Editing a minibinder against a Nocardioides HEAT repeat protein

The target was a HEAT repeat domain-containing protein from Nocardioides, and the sequence used may be just one domain of it. The site lay mostly across helices, with hydrophobic side chains set among arginines and a cluster of aspartates.

Target sequence: MRAGTNQFSDPQPTSRAGLAESIEADDPDLISERLIALSLTDVDPDWLTGRSIELASHRSPQVRRAAVVALGHIARVHRAIDADVVLPHLRAMSDDPELAGAAADALDDIEMFAGDVHDRGTDG

Starting binder, 64 residues: MNPTELTIESYVRDLEVSDEEFAELREKVYERFRENGLPVDGVIKNEHEEVSIIRQVVREEYLR

Predicted starting complex, target first:
Amino acid sequence: MRAGTNQFSDPQPTSRAGLAESIEADDPDLISERLIALSLTDVDPDWLTGRSIELASHRSPQVRRAAVVALGHIARVHRAIDADVVLPHLRAMSDDPELAGAAADALDDIEMFAGDVHDRGTDG
Amino acid sequence: MNPTELTIESYVRDLEVSDEEFAELREKVYERFRENGLPVDGVIKNEHEEVSIIRQVVREEYLR
């Protein structure tokens, strides 16, 4: 059996270099897995937010969903997120049936954990 | 902690749950994964569905 608590095949699935390698390989499964794993660490949240927003326009719906989940993770893990940048993306994704559930969850997490999110409009 | 445990912890960090309460919450999350046909290996592969389940279980137990 392999794959206990540590990954033997990849040096750093939760590193910036690990994410960059997956994007260069253009492997949607690997991009998604590493993005989510990285979003749960203390890596620079501003940097990761930028990567997530870029990936939210990826051709693969799987990668776009992972980017949405990552934005929610960032807000929850760091108790902060760049709401002025992130909220317009999440609201647009709420209109996409492939992303709507993930977008709704991320919006709830931002509201609950990242403090004041003023750009939500008049009703939530 | 593995990705699943980190996700759970990030939801309950402010609630000061004990190690025993955390372990129980983790087991409830894994049971819910099984009910939905998801792996219980601590890796988040179905990004939305697994996180959504964790969120639901935590809300049921703590965020009411």

Every structure and binding outcome here was computed, and none was measured.

In the starting model, the binder's first helix lay against target L40, R76 and R79, with binder Y11 also reaching target D109 and F113. A binder loop crossed target E33 and I36, and the third helix set binder H48 against target G101 and A102 and binder R55 among the aspartates. Each mutant was made from the best design so far, the incumbent, and compared with it. All edits were to the binder.

The first mutant combined P3F and T7I in the first helix, where P3 grazed target L40 and T7 grazed target L40, H73 and R76. With these edits, the binder ended up with about the same predicted affinity, and the starting design stayed. F3 rested on target A37 and I7 on target L40 and H73. Elsewhere, binder R59 gained target M112 while binder V51 lost target V69, so the changes may have offset one another.

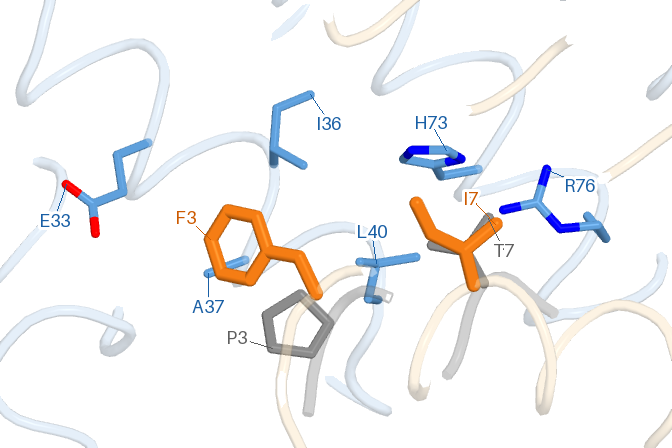
P3F and T7I near target A37, L40 and H73, with old side chains in gray, new ones in orange and target residues in blue. Throughout, dashed lines are the polar contacts of just the one model drawn; only those that persist from model to model count as bonds in the text.

Next came V51Q and L63A in the third helix, where V51 lay against target V69 and L63 brushed target M112. Compared with the incumbent, the pair was predicted to leave affinity about unchanged, and it was not kept. Q51 held on to target V69 and hydrogen-bonded to target H73, while A63 fell short of the target. In the binder loop, N46 gained contacts and E47 lost some, apparently an even trade overall.

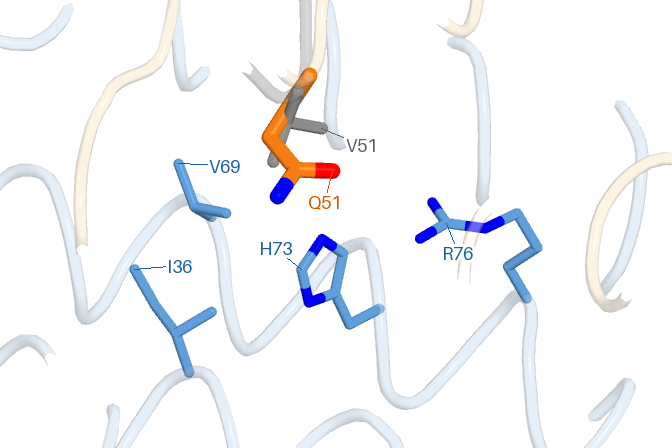
V51Q beside target V69 and H73.

V43R and I44G changed the loop, where V43 had leaned on target E33 and I44 on target I36. Assessed for binding, this mutant was predicted to hold the target more strongly, and it became the incumbent. Neither new residue made a steady contact, but binder N46 now sat against target I36 and hydrogen-bonded to target H73, while binder E47 and V51 lost packing. Glycine allows backbone angles that other residues resist and may have let the loop resettle, though the two edits were never separated.

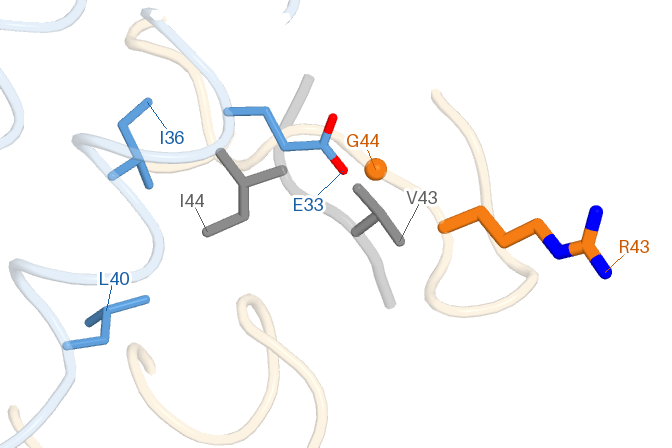
V43R and I44G near target E33, I36 and L40.

S52V and R55D fell in the third helix. S52 only skimmed target D105, whereas R55 formed salt bridges with target D105, D108 and D109. The mutant was expected to bind far less avidly than the incumbent and was dropped. It could not be placed reliably on the target. The likeliest reason was charge, since an aspartate at position 55 would face carboxylates that the arginine had attracted.

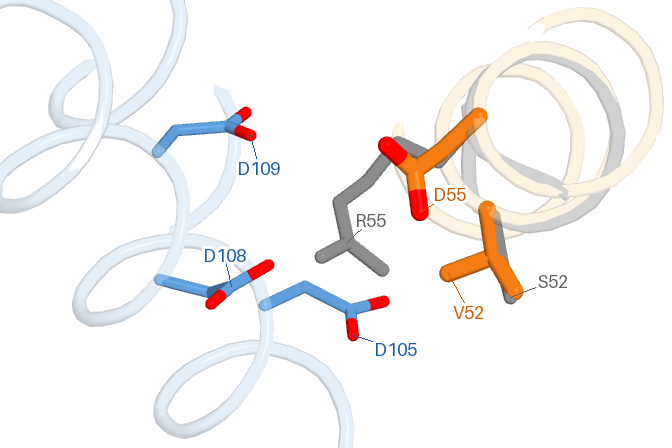
S52V and R55D laid onto the earlier design's pose, by target D105, D108 and D109.

L6R replaced a first-helix leucine in light contact with target L40, and R55M replaced the arginine bridging the target's aspartates. For this pair, predicted binding ended up far worse, and the incumbent stood. No dependable binding mode emerged. Methionine offers much of arginine's length without its charge, which suggested that packing was not enough here, although L6R could also have done harm.

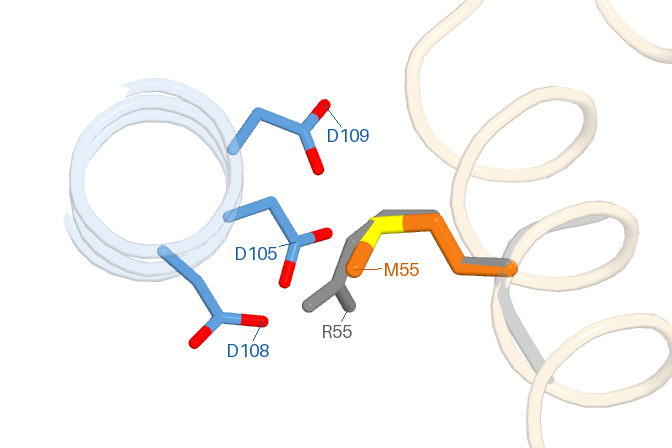
R55M laid onto the earlier design's pose, facing target D105, D108 and D109.

T7V came with D19E. T7 sat at the edge of contact with target L40, H73 and R76, and D19, in the second helix, had no steady partner on the target. Relative to the incumbent, the edits were predicted to reduce affinity and were discarded. V7 settled against target L40 and H73, E19 stayed clear, and binder N46 lost its hydrogen bond to target H73. A more hydrophobic neighbour may have disturbed the polar arrangement around that histidine.

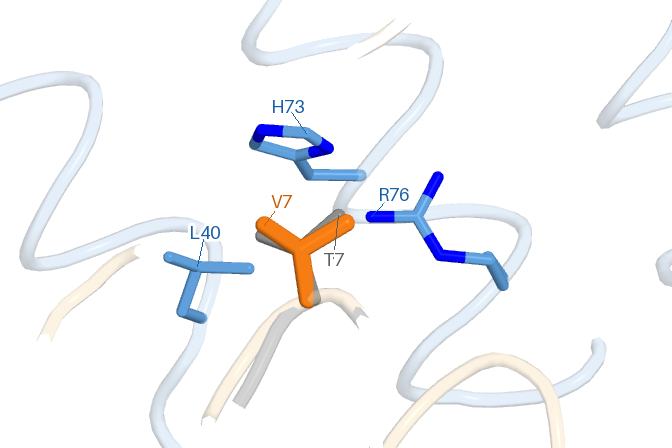
T7V among target L40, H73 and R76.

Y11S and R13N shortened two first-helix side chains. Y11 had lain against target R76, D109 and F113, hydrogen-bonding to the aspartate. R13 had bonded to the backbone of target V77, close to the like charge of target R79. When binding was modelled, this mutant came out far weaker than the incumbent and was rejected. Its position on the target was uncertain. Serine could hardly fill the tyrosine's space, which seemed the likelier cause, but the loss of R13 may have contributed.

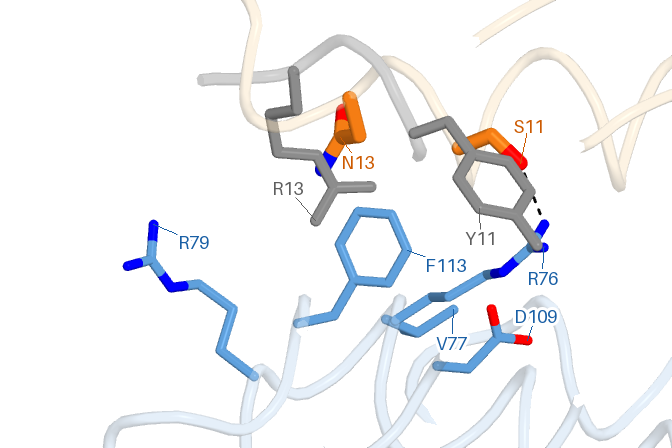
Y11S and R13N with target R76, V77, R79, D109 and F113.

S10W was paired with E47T. S10, in the first helix, hydrogen-bonded to target R76 and, through its backbone, to target R79, while loop residue E47 had no steady contact at this stage. The mutant was expected to bind much less avidly than the incumbent and was set aside. There was no trustworthy complex to inspect, but a tryptophan may simply have been too bulky where serine had fitted so closely.

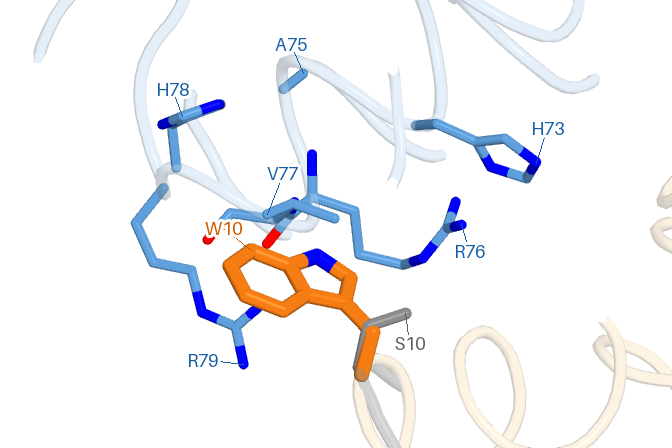
S10W laid onto the earlier design's pose, near target H73, R76, V77 and R79.

N46S and E47S put two serines in the loop. N46 had touched target I36 and hydrogen-bonded to target H73, with E47 still unengaged. Here the binder ended up with worse predicted binding, so neither edit was kept. S46 bonded to target H73 through its backbone, S47 just reached target I36, and binder R55 lost its packing against target D108. Serine was probably too short to do both of the asparagine's jobs.

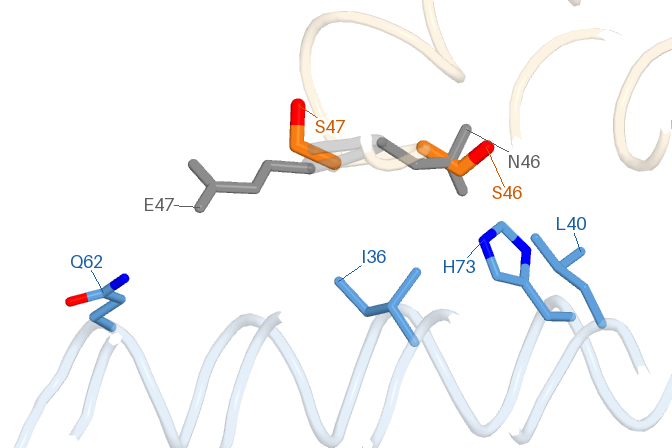
N46S and E47S near target I36, L40, Q62 and H73.

K45E reversed the charge of a loop lysine that grazed target D29 and I36, and R55M again removed the partner of the target's aspartates. Against the incumbent, the combination was predicted to cut affinity sharply, and it was dropped. The binder found no well-defined placement. Every mutant lacking R55 had behaved this way, each with a different companion edit, which pointed to the lost salt bridges as the common cause.

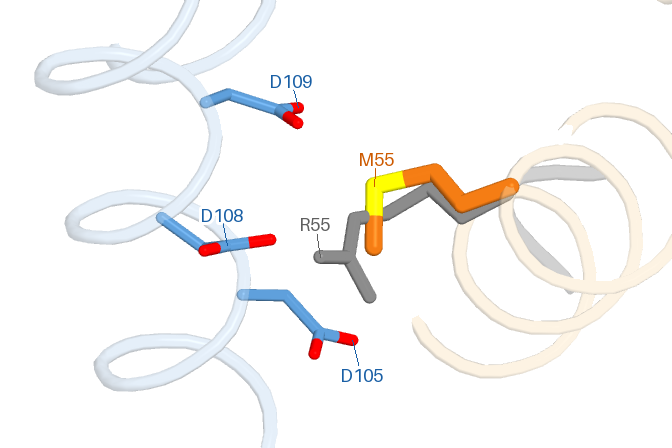
R55M with target D105, D108 and D109, the mutant laid onto the earlier design's pose.

N46L and L63A followed. N46 engaged target I36 and H73, and L63 by now rested against target M112. The computed binding of this mutant was weaker than that of the incumbent, which stayed. L46 kept target I36, but its side chain could not hydrogen-bond to the histidine. A63 lost target M112, and binder R55 no longer lay against target D108. The result fitted a need for a polar group at position 46, though trimming L63 may have cost something too.

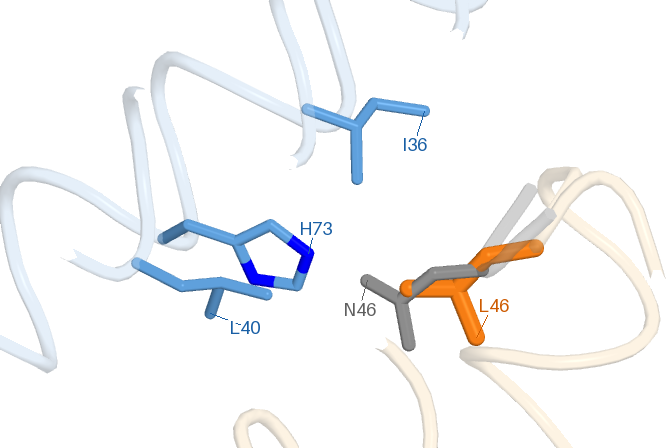
N46L beside target I36, L40 and H73.

D14S and L15Y altered the end of the first helix, where D14 formed a salt bridge with target R79 and L15 made no lasting contact. The mutant was expected to bind more avidly than the incumbent and took its place. The binder shifted, with S14 hydrogen-bonding to target R76 and, through its backbone, to target R79. Both S14 and Y15 met target F113, which binder Y11 left, and binder E16 took over the salt bridge to target R79. Aromatic packing gained without giving up that charge pairing was a plausible explanation, though neither edit could be credited alone.

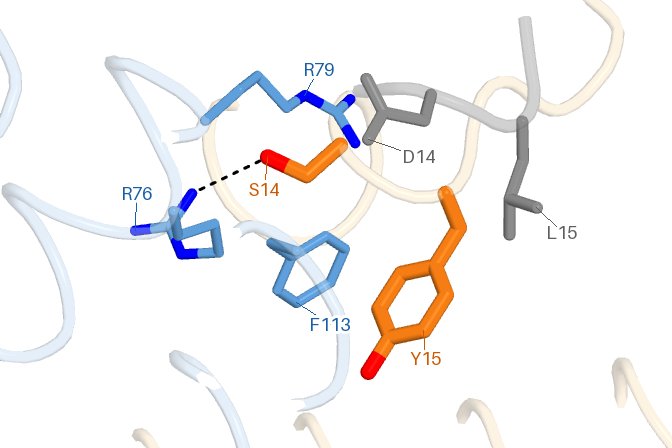
D14S and L15Y with target R76, R79 and F113, the old binder laid onto the new pose.

Y11L and E47F came next. In this incumbent, Y11 lay against target H73, R76 and D109 and hydrogen-bonded to the last, while E47 rested on target I36 and V69. With these edits, predicted binding ended up far worse, and both were discarded. The complex could not be modelled with confidence. Leucine lacks the tyrosine's ring and hydroxyl, and phenylalanine might have crowded the loop, so either could have been responsible.

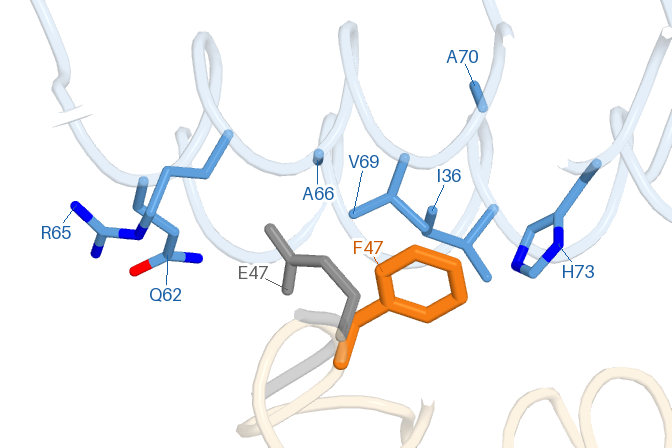
E47F laid onto the earlier design's pose, among target I36, A66, V69 and H73.

Y11W and E47M revisited the same positions, the tyrosine bonded to target D109 and the glutamate on target I36 and V69. Compared with the incumbent, they were predicted to reduce affinity greatly and were not kept. W11 had the same neighbours but no hydrogen bond to target D109, and M47 touched only target I36. Binder E16 lost its salt bridge, and binder H48 lost hydrogen bonds to target G101 and D105. An aromatic ring alone may not have been enough at position 11, although E47M clouded that reading.

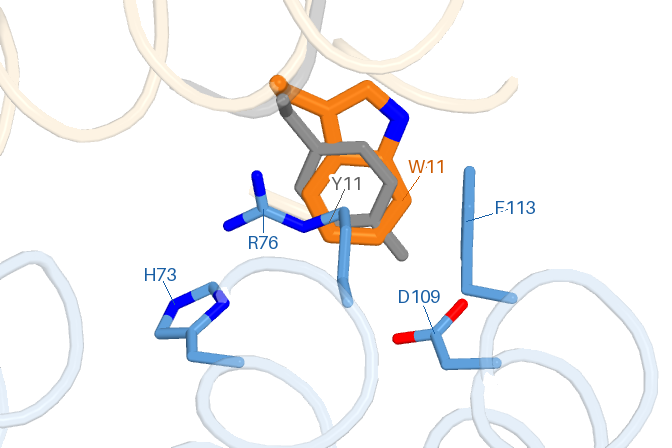
Y11W against target H73, R76, D109 and F113.

R43H and E47R were both loop edits, with R43 skimming target D29 and E33, and E47 lying on target I36 and V69. In the binding prediction, this mutant fell far below the incumbent and was rejected. Neither new residue held a steady contact, and the binder shifted, rearranging its first helix's hydrogen bonds to target R76. Reversing the charge at position 47, near target R65, may have unsettled the loop, but the contacts did not clearly explain so large a loss.

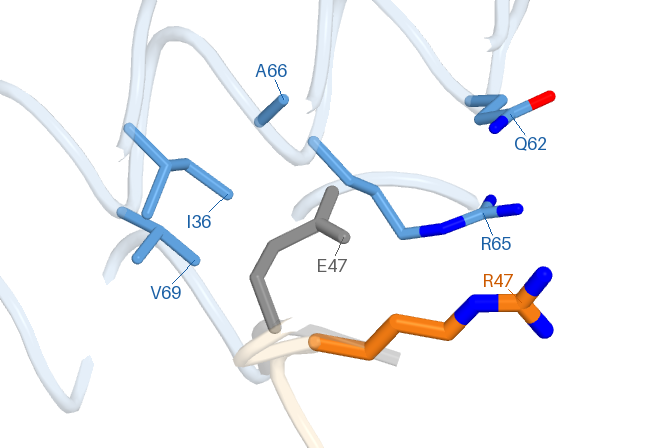
E47R near target I36, R65, A66 and V69.

P3F returned alongside R64N. P3 now touched target E33, and R64, at the binder's C terminus, had no steady contact. The mutant was expected to bind more avidly than the incumbent and replaced it. F3 spread across target E33, I36, A37 and L40. As the binder shifted, its Y11 traded target H73 for F113 and a hydrogen bond to R76, its N46 regained target I36, and its S14 lost the bond to target R76. The ring's coverage of a largely hydrophobic patch was the likely benefit, though R64N was not tested separately. P3F had brought no gain with T7I, so its value probably depended on its surroundings.

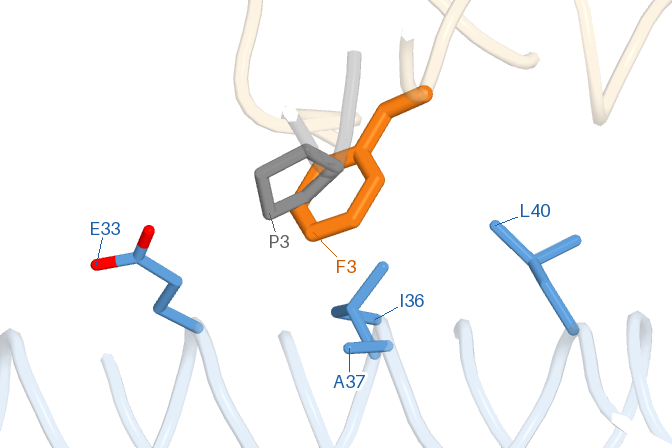
P3F over target E33, I36, A37 and L40.

That mutant was the best design overall and was predicted to bind far better than the start, with a confidently modelled interface. It carried P3F, D14S, L15Y, V43R, I44G and R64N.

Final binder: MNFTELTIESYVRSYEVSDEEFAELREKVYERFRENGLPVDGRGKNEHEEVSIIRQVVREEYLN

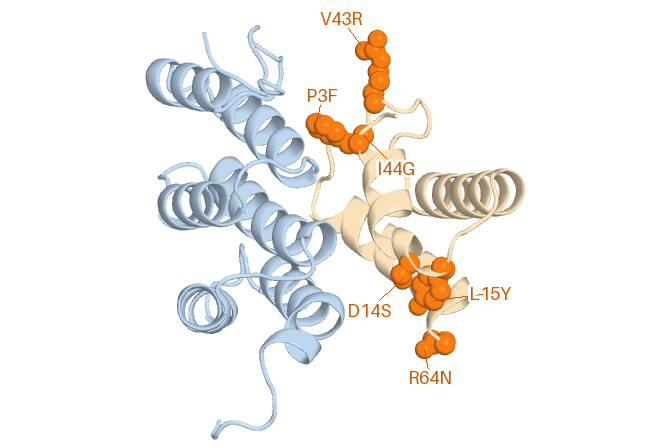
The final complex, with the target in pale blue, the binder in pale orange and side chains that differ from the start as orange spheres.

For this target, the predictions favored a binder with arginine at 55 against target D105 and D108, and tyrosine at 11, packing and hydrogen-bonding at target R76 and D109. They favored a small polar residue at binder position 10 beside target R76, asparagine at 46 spanning target I36 and H73, and, in the final setting, phenylalanine at 3 over target I36, A37 and L40. Binder H48, V51, R59 and L63 completed the interface along target G101, A102, H73 and M112. The binder pairs R43 with G44 and S14 with Y15 were also favored, perhaps for how they seated their neighbours, since none was among the final steady contacts. The predictions disfavored mutants that removed the positive charge at 55, replaced the tyrosine at 11 or the asparagine at 46, put bulk at 10, or gave up the glutamate at 47, although each was tested only with a second edit. Extra hydrophobic contact at 7 brought no predicted gain, and new packing seemed to pay only when the main polar contacts survived it.